The starting design is a nanobody of 123 residues, modelled against a helical face of an acylphosphatase from Lactobacillaceae.

Target sequence: MITNEIIVHGLVQGVGFRFMTKLVADQLHVFGTVENLANGDVRIVAQADSETMTHFLTKIKASPSPSGHVETMQVRELTDVQPLHSFRVTG

Starting nanobody: QVQLQESGGGLVQAGGSLRLSCTTSGLTSSIDAVSWFRQAPGEEREFVGAIQRSTGDTDYADSVKGRFTISRDNAKNTFYLQMNSLKTEDTAVYYCAAIVRLSSSRPGFDIYWGQGTQVTVSS

In silico complex, binder last:
Amino acid sequence: MITNEIIVHGLVQGVGFRFMTKLVADQLHVFGTVENLANGDVRIVAQADSETMTHFLTKIKASPSPSGHVETMQVRELTDVQPLHSFRVTG
Amino acid sequence: QVQLQESGGGLVQAGGSLRLSCTTSGLTSSIDAVSWFRQAPGEEREFVGAIQRSTGDTDYADSVKGRFTISRDNAKNTFYLQMNSLKTEDTAVYYCAAIVRLSSSRPGFDIYWGQGTQVTVSS
């Protein structure tokens, strides 16, 4: 299991990005959270095995919402994170 | 393979309420979620809110949170957008969209769009 923080920059707020990210996460069995940041970015915390994480990041990079566009994605592994059991939209 | 028809649009005074309907037909068992979008003239299509069919979980754009509510009626294959405390900036064409999972061998979704219904909020 890997836990990543993913900061997504682009046309990602007001376009259904968080909701579609949750649908993708649920389909892939990824646990974590998604929230809007004040600067216009989206923050995702994702926990999954390495194969699933690769698939998830590919879907996010391509934008899960038809109205969205991802310009950049910054991925940072988090350590000492407790196991998560759901994927939620938090903000 | 999924068809959507919106209804319930019209002219309403600011502060008023309106309920939109989205009737789905075709392969409706493959719908994972229904979402509402809106588009004002000269603007891009904006997310309004969505409901996940299996859980009933909803999400809303910040601009409508607390004023709009999405619900469903499984017997009628119909989804609703209840719009309260309407403002002039809510004026737009409103679309429902069905988010349909792809085949079991390929993760992902197709999106099917309705034709839209006009909502006009007068001051």

Residues are numbered sequentially along each chain, not by an antibody scheme. The nanobody's Ala33 in CDR1, Ala50, Gln52 and Asp59 in CDR2, and Ile99 in CDR3 gather around the target's Phe19, Met20 and Leu23. Framework Phe47 lies along the neighbouring target loop and forms a backbone hydrogen bond with its Gly14. In CDR3, Phe109 rests on the target's Leu23, Val24 and Gln27, while the backbones of Pro107 and Gly108 hydrogen-bond to its Lys59 and Gln27.

Every structure and shift in binding described here is computed, not measured. Each round alters the nanobody and is judged against the reference, the best design up to that point.

The first round, I111A, is predicted to leave binding about the same. Ile111 leans on the target's Pro66, whereas alanine makes no steady contact, so this touch appears dispensable. The starting design remains the reference.

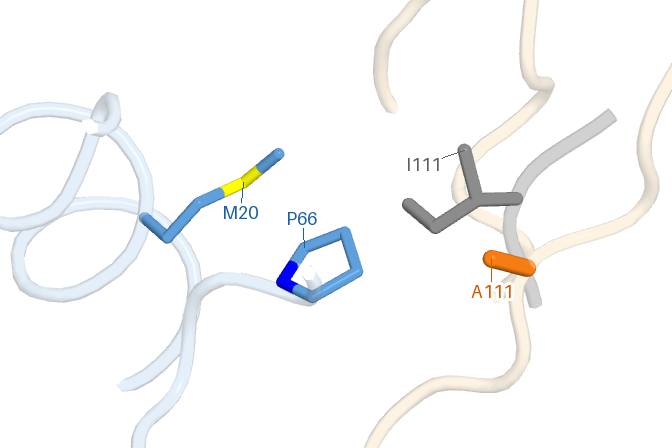
I111A near the target's Met20 and Pro66, with the old side chain gray, the new one orange and target residues blue. The close-ups each come from a single predicted structure, whose polar contacts are dashed; the text counts only contacts that most of the models share.

Next, T55G+D59L is predicted to boost binding. CDR2 position 55 has no steady target contact before or after. Leu59 keeps the aspartate's contact with the target's Phe19 and adds Arg18, while framework Phe37 gains a contact with the target's Val15. Leucine plausibly suits an aromatic ring and arginine's hydrocarbon stem better than a carboxylate does, but the credit belongs to the pair. Both changes enter the reference.

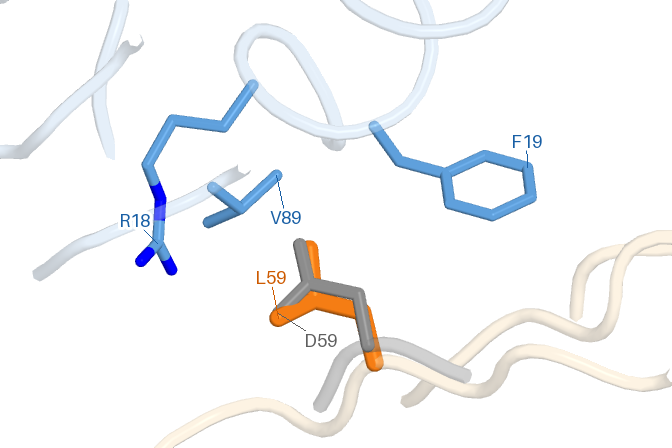
D59L beside the target's Arg18, Phe19 and Val89.

With Q52D, predicted binding is essentially unchanged. Gln52 lies against the target's Phe19 and Leu23, and the shorter aspartate only grazes Phe19. The contacts do not explain why this retreat costs so little. Glutamine stays.

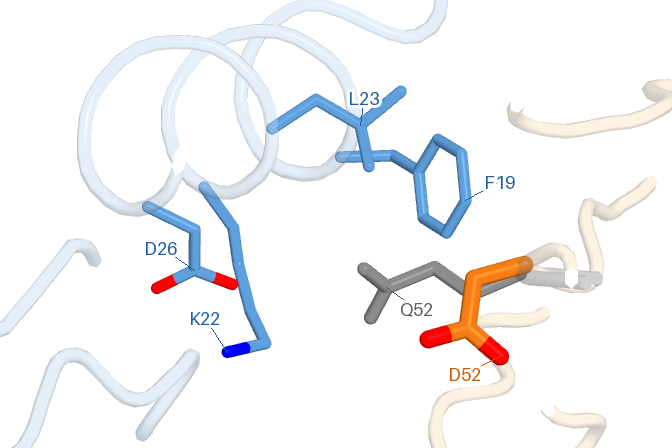
Q52D with the target's Phe19, Lys22, Leu23 and Asp26.

F109L is predicted to diminish binding. Leucine still meets the target's Leu23 and Val24 and picks up Met20, but it loses Gln27, and the nanobody's Phe37 leaves Val15. A branched side chain probably covers this stretch of helix less well than a flat ring, so the change is dropped.

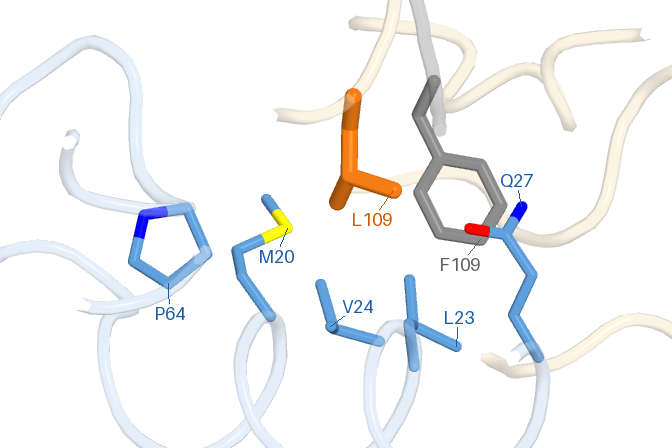
F109L among the target's Met20, Leu23, Val24, Gln27 and Pro64.

The following round, L59H, is predicted to diminish binding relative to the reference. Histidine keeps the target's Phe19 but trades Arg18 for Lys22 and Val89, and the nanobody's Phe47 gains contact with Phe19. The new contacts evidently do not compensate, perhaps because a polar ring suits this largely nonpolar spot less well. Leucine is retained.

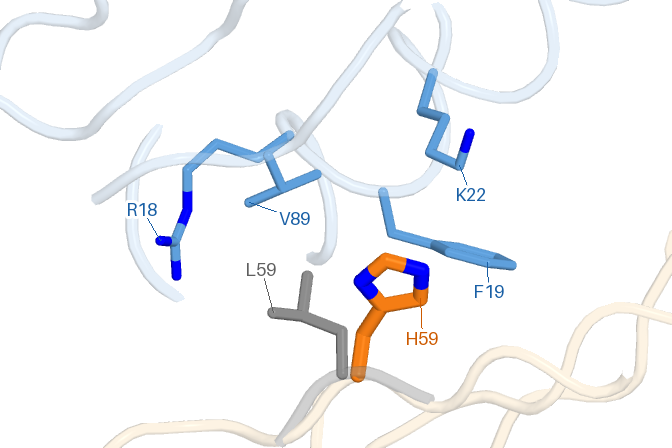
L59H with the target's Arg18, Phe19, Lys22 and Val89.

For A33L+I111K, the prediction is greatly diminished binding. In the reference, Ala33 touches the target's Phe19 and Ile111 its Pro66, but the variant cannot be placed reliably on the target. Crowding at 33 or a charge at 111 could be responsible, and this round cannot separate them. Neither is kept.

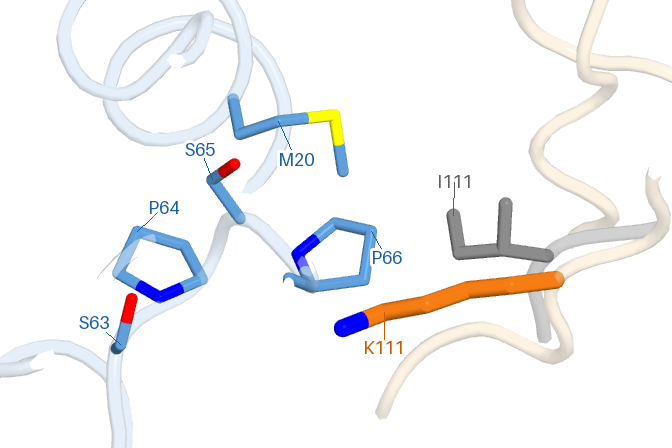
I111K, with the variant overlaid on the earlier pose, near the target's Met20 and Ser63 to Pro66.

F109W is predicted to diminish binding sharply. Tryptophan retains the target's Leu23, Val24 and Gln27 and adds Met20, so lost contacts are not the explanation. Together with the leucine result, this suggests that the site selects for shape and accommodates the larger ring poorly. Phe109 stays.

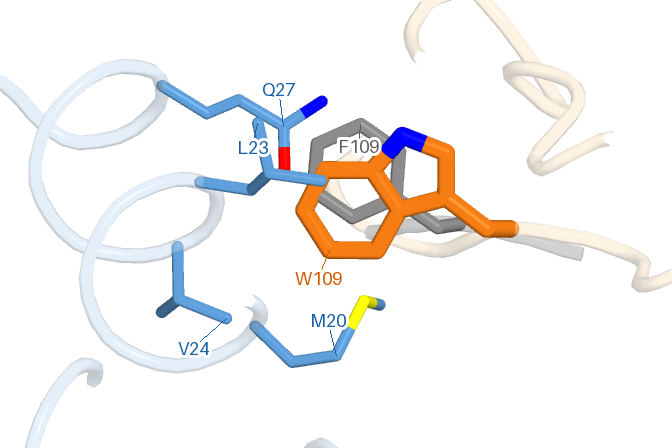
F109W against the target's Met20, Leu23, Val24 and Gln27.

The pair I51F+F109T is predicted to diminish binding by a wide margin. CDR2 position 51 only brushes the target's Phe19 with either side chain, while small, polar Thr109 gives up the ring's packing and scarcely reaches Val24. The nanobody's Asp32 gains a hydrogen bond to the target's Gln27, but the bonds from Phe47 and Gly108 disappear, as does Phe37's contact. Position 109 is the likelier cause, though it is not isolated here. Both changes are discarded.

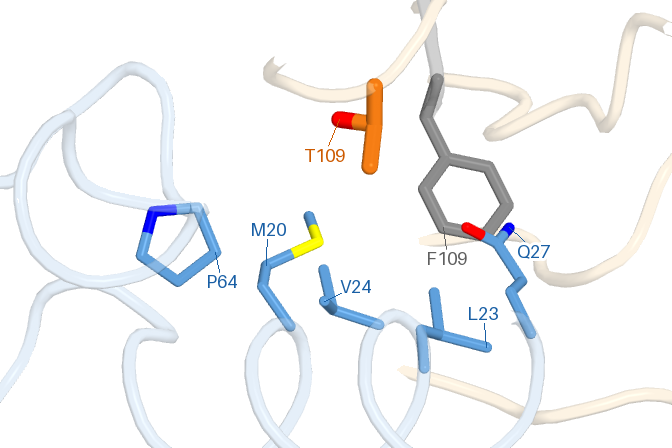
F109T with the target's Met20, Leu23, Val24, Gln27 and Pro64.

V34M+I111V is predicted to boost binding, and it becomes the reference. CDR1 position 34 makes no steady target contact in either form, and Val111 touches the target's Pro66 as isoleucine does. The nanobody's Pro107 now also packs against the target's Lys59. The loops may settle a little differently, but the contacts do not reveal which change matters.

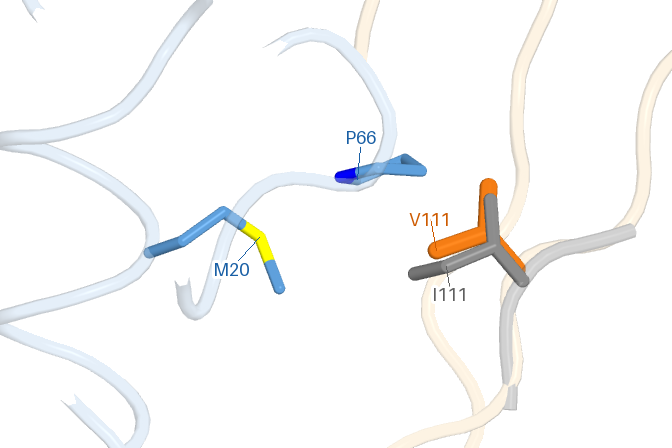
I111V near the target's Met20 and Pro66.

Tried alone, A33L is predicted to diminish binding severely. Ala33 fits against the target's Phe19 and Leu23, and with leucine no dependable complex emerges. There is probably room for little more than a methyl group. This change could by itself account for the result of A33L+I111K, which leaves the lysine's effect unknown. Alanine remains.

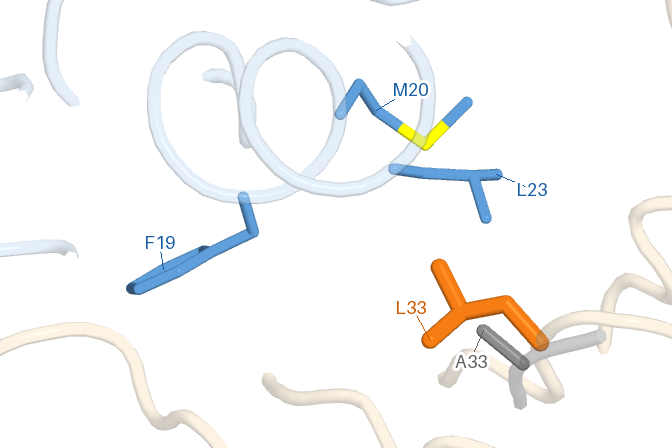
A33L facing the target's Phe19, Met20 and Leu23.

In the next round, F109A is predicted to diminish binding greatly. The reference ring spans the target's Met20, Leu23, Val24 and Gln27, whereas alanine just skims Pro64 and the nanobody shifts position. Its Pro107 loses the target's Leu28 and Lys59, and new contacts from its Asp32 and Arg106 do not make up the difference. Phe109, which is kept, seems to hold CDR3 in place on the helix.

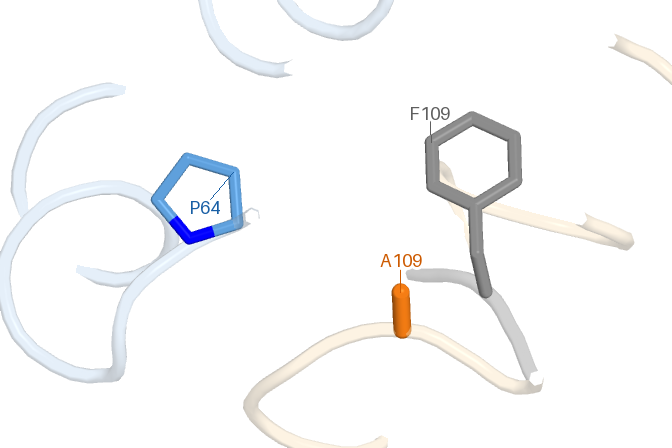
F109A near the target's Pro64, with the old binder overlaid on the new pose.

Greatly diminished binding is the prediction for A50L+L59E. Ala50 and Leu59 both contact the target's Phe19 in the reference, and the variant finds no convincing placement. Leu50 may crowd that ring, or Glu59 may bring an unwelcome charge against it despite the nearby Arg18. The two cannot be told apart, and neither is carried forward.

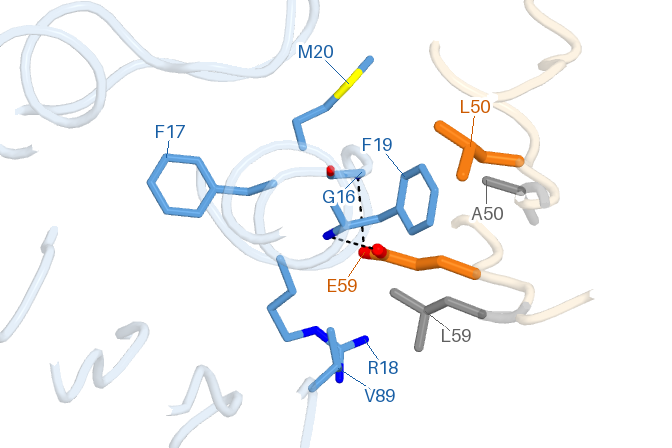
A50L+L59E beside the target's Gly16 to Met20 and Val89.

Q52M is predicted to diminish binding. In the current reference, Gln52 also hydrogen-bonds to the target's Asp26. Methionine preserves the packing on Phe19 and Leu23 but cannot make that bond, and the nanobody's Asp57 loses its packing and salt bridge with the target's Lys22. These losses may explain the drop. Aspartate is tolerated here in an earlier reference lacking the Asp26 bond, so glutamine need not be essential, but it is retained.

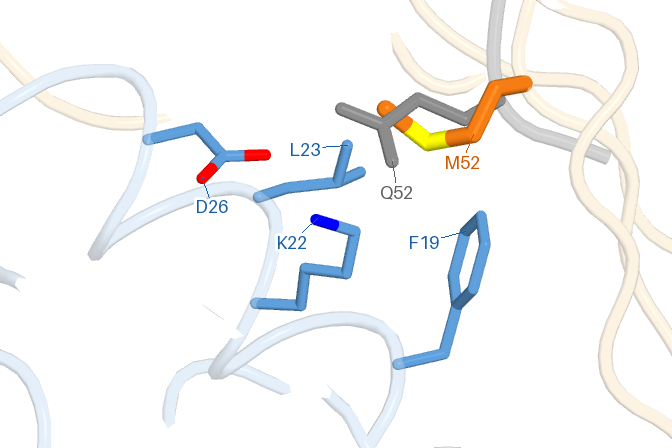
Q52M with the target's Phe19, Lys22, Leu23 and Asp26.

D57L, in CDR2, is predicted to boost binding. Leucine gives up the salt bridge to the target's Lys22 but still packs against that residue, and it adds Phe19 and Val89. An exposed ion pair competes with water and often contributes little, so covering nonpolar surface is plausibly the better bargain. The change joins the reference.

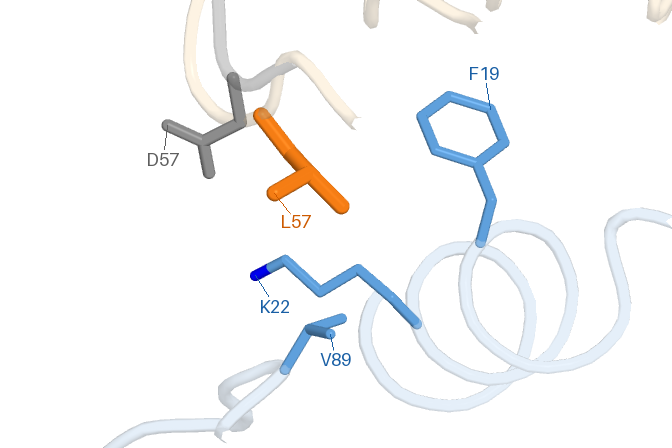
D57L against the target's Phe19, Lys22 and Val89.

P107Y+V111Y is predicted to leave binding much as it is. Tyr107 keeps the target's Gln27, Leu28 and His55 but loses both the packing and the backbone hydrogen bond with Lys59. Tyr111 adds the target's Met20 to Pro66, while the nanobody's Ile99 loses Leu23. Gains and losses may cancel, and the reference stands.

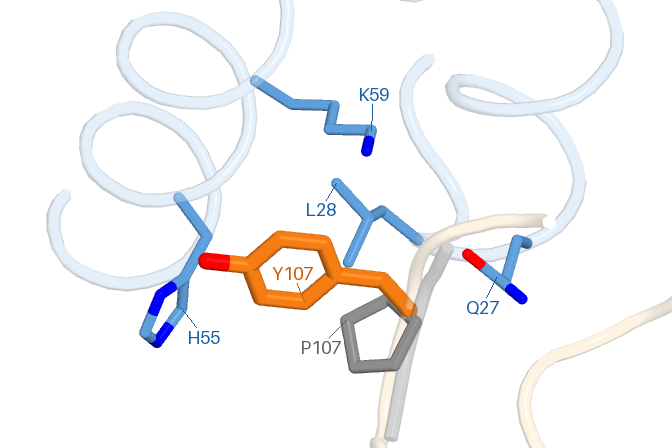
P107Y with the target's Gln27, Leu28, His55 and Lys59.

I99L+G108K is predicted to diminish binding steeply. In the reference, Ile99 sits on the target's Phe19, Met20 and Leu23, and Gly108's backbone bonds to Gln27. The variant yields no trustworthy arrangement. Different branching at 99 could spoil a close fit, or lysine could disturb a backbone shape that glycine allows, but neither is tested alone. Both are dropped.

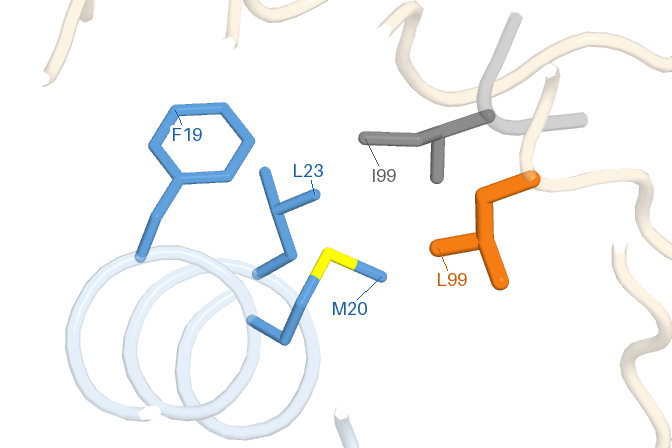
I99L beside the target's Phe19, Met20 and Leu23.

The best design overall carries V34M+T55G+D57L+D59L+I111V. Its interface is modelled with confidence, and it is predicted to bind far better than the start.

Final nanobody: QVQLQESGGGLVQAGGSLRLSCTTSGLTSSIDAMSWFRQAPGEEREFVGAIQRSGGLTLYADSVKGRFTISRDNAKNTFYLQMNSLKTEDTAVYYCAAIVRLSSSRPGFDVYWGQGTQVTVSS

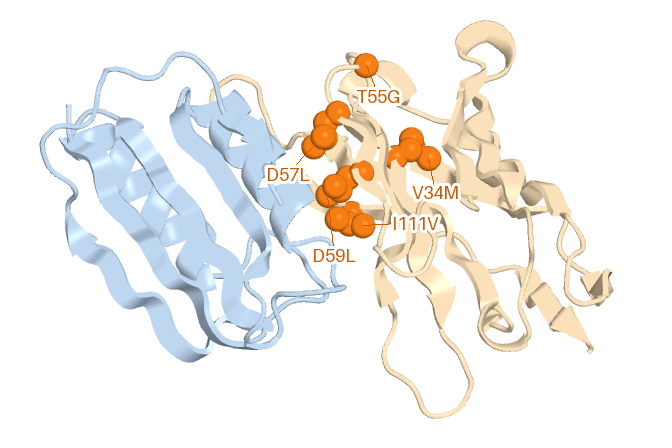
The final complex, with the target pale blue, the nanobody pale orange and side chains that differ from the start as orange spheres.

The predictions favor a close, mostly nonpolar fit around the target's Phe19, Met20 and Leu23. On the nanobody, they favor phenylalanine at 109, where both smaller and larger side chains fare worse, and a small residue at 33. Leucines at 57 and 59 suit the patch formed by the target's Phe19, Val89, Arg18 and Lys22, even at the cost of a salt bridge. Gln52 is preferred to methionine, while position 111 looks permissive.

The favored design also keeps Ala50, Ile99 and Gly108, whose replacements are tested only in pairs, along with the framework contacts of Phe37 and Phe47 and backbone hydrogen bonds to the target's Gly14, Gln27 and Lys59. The modelled outcomes argue against adding bulk at 33, resizing the ring at 109, placing histidine at 59, or assuming that a side chain which touches more of the target will bind it better.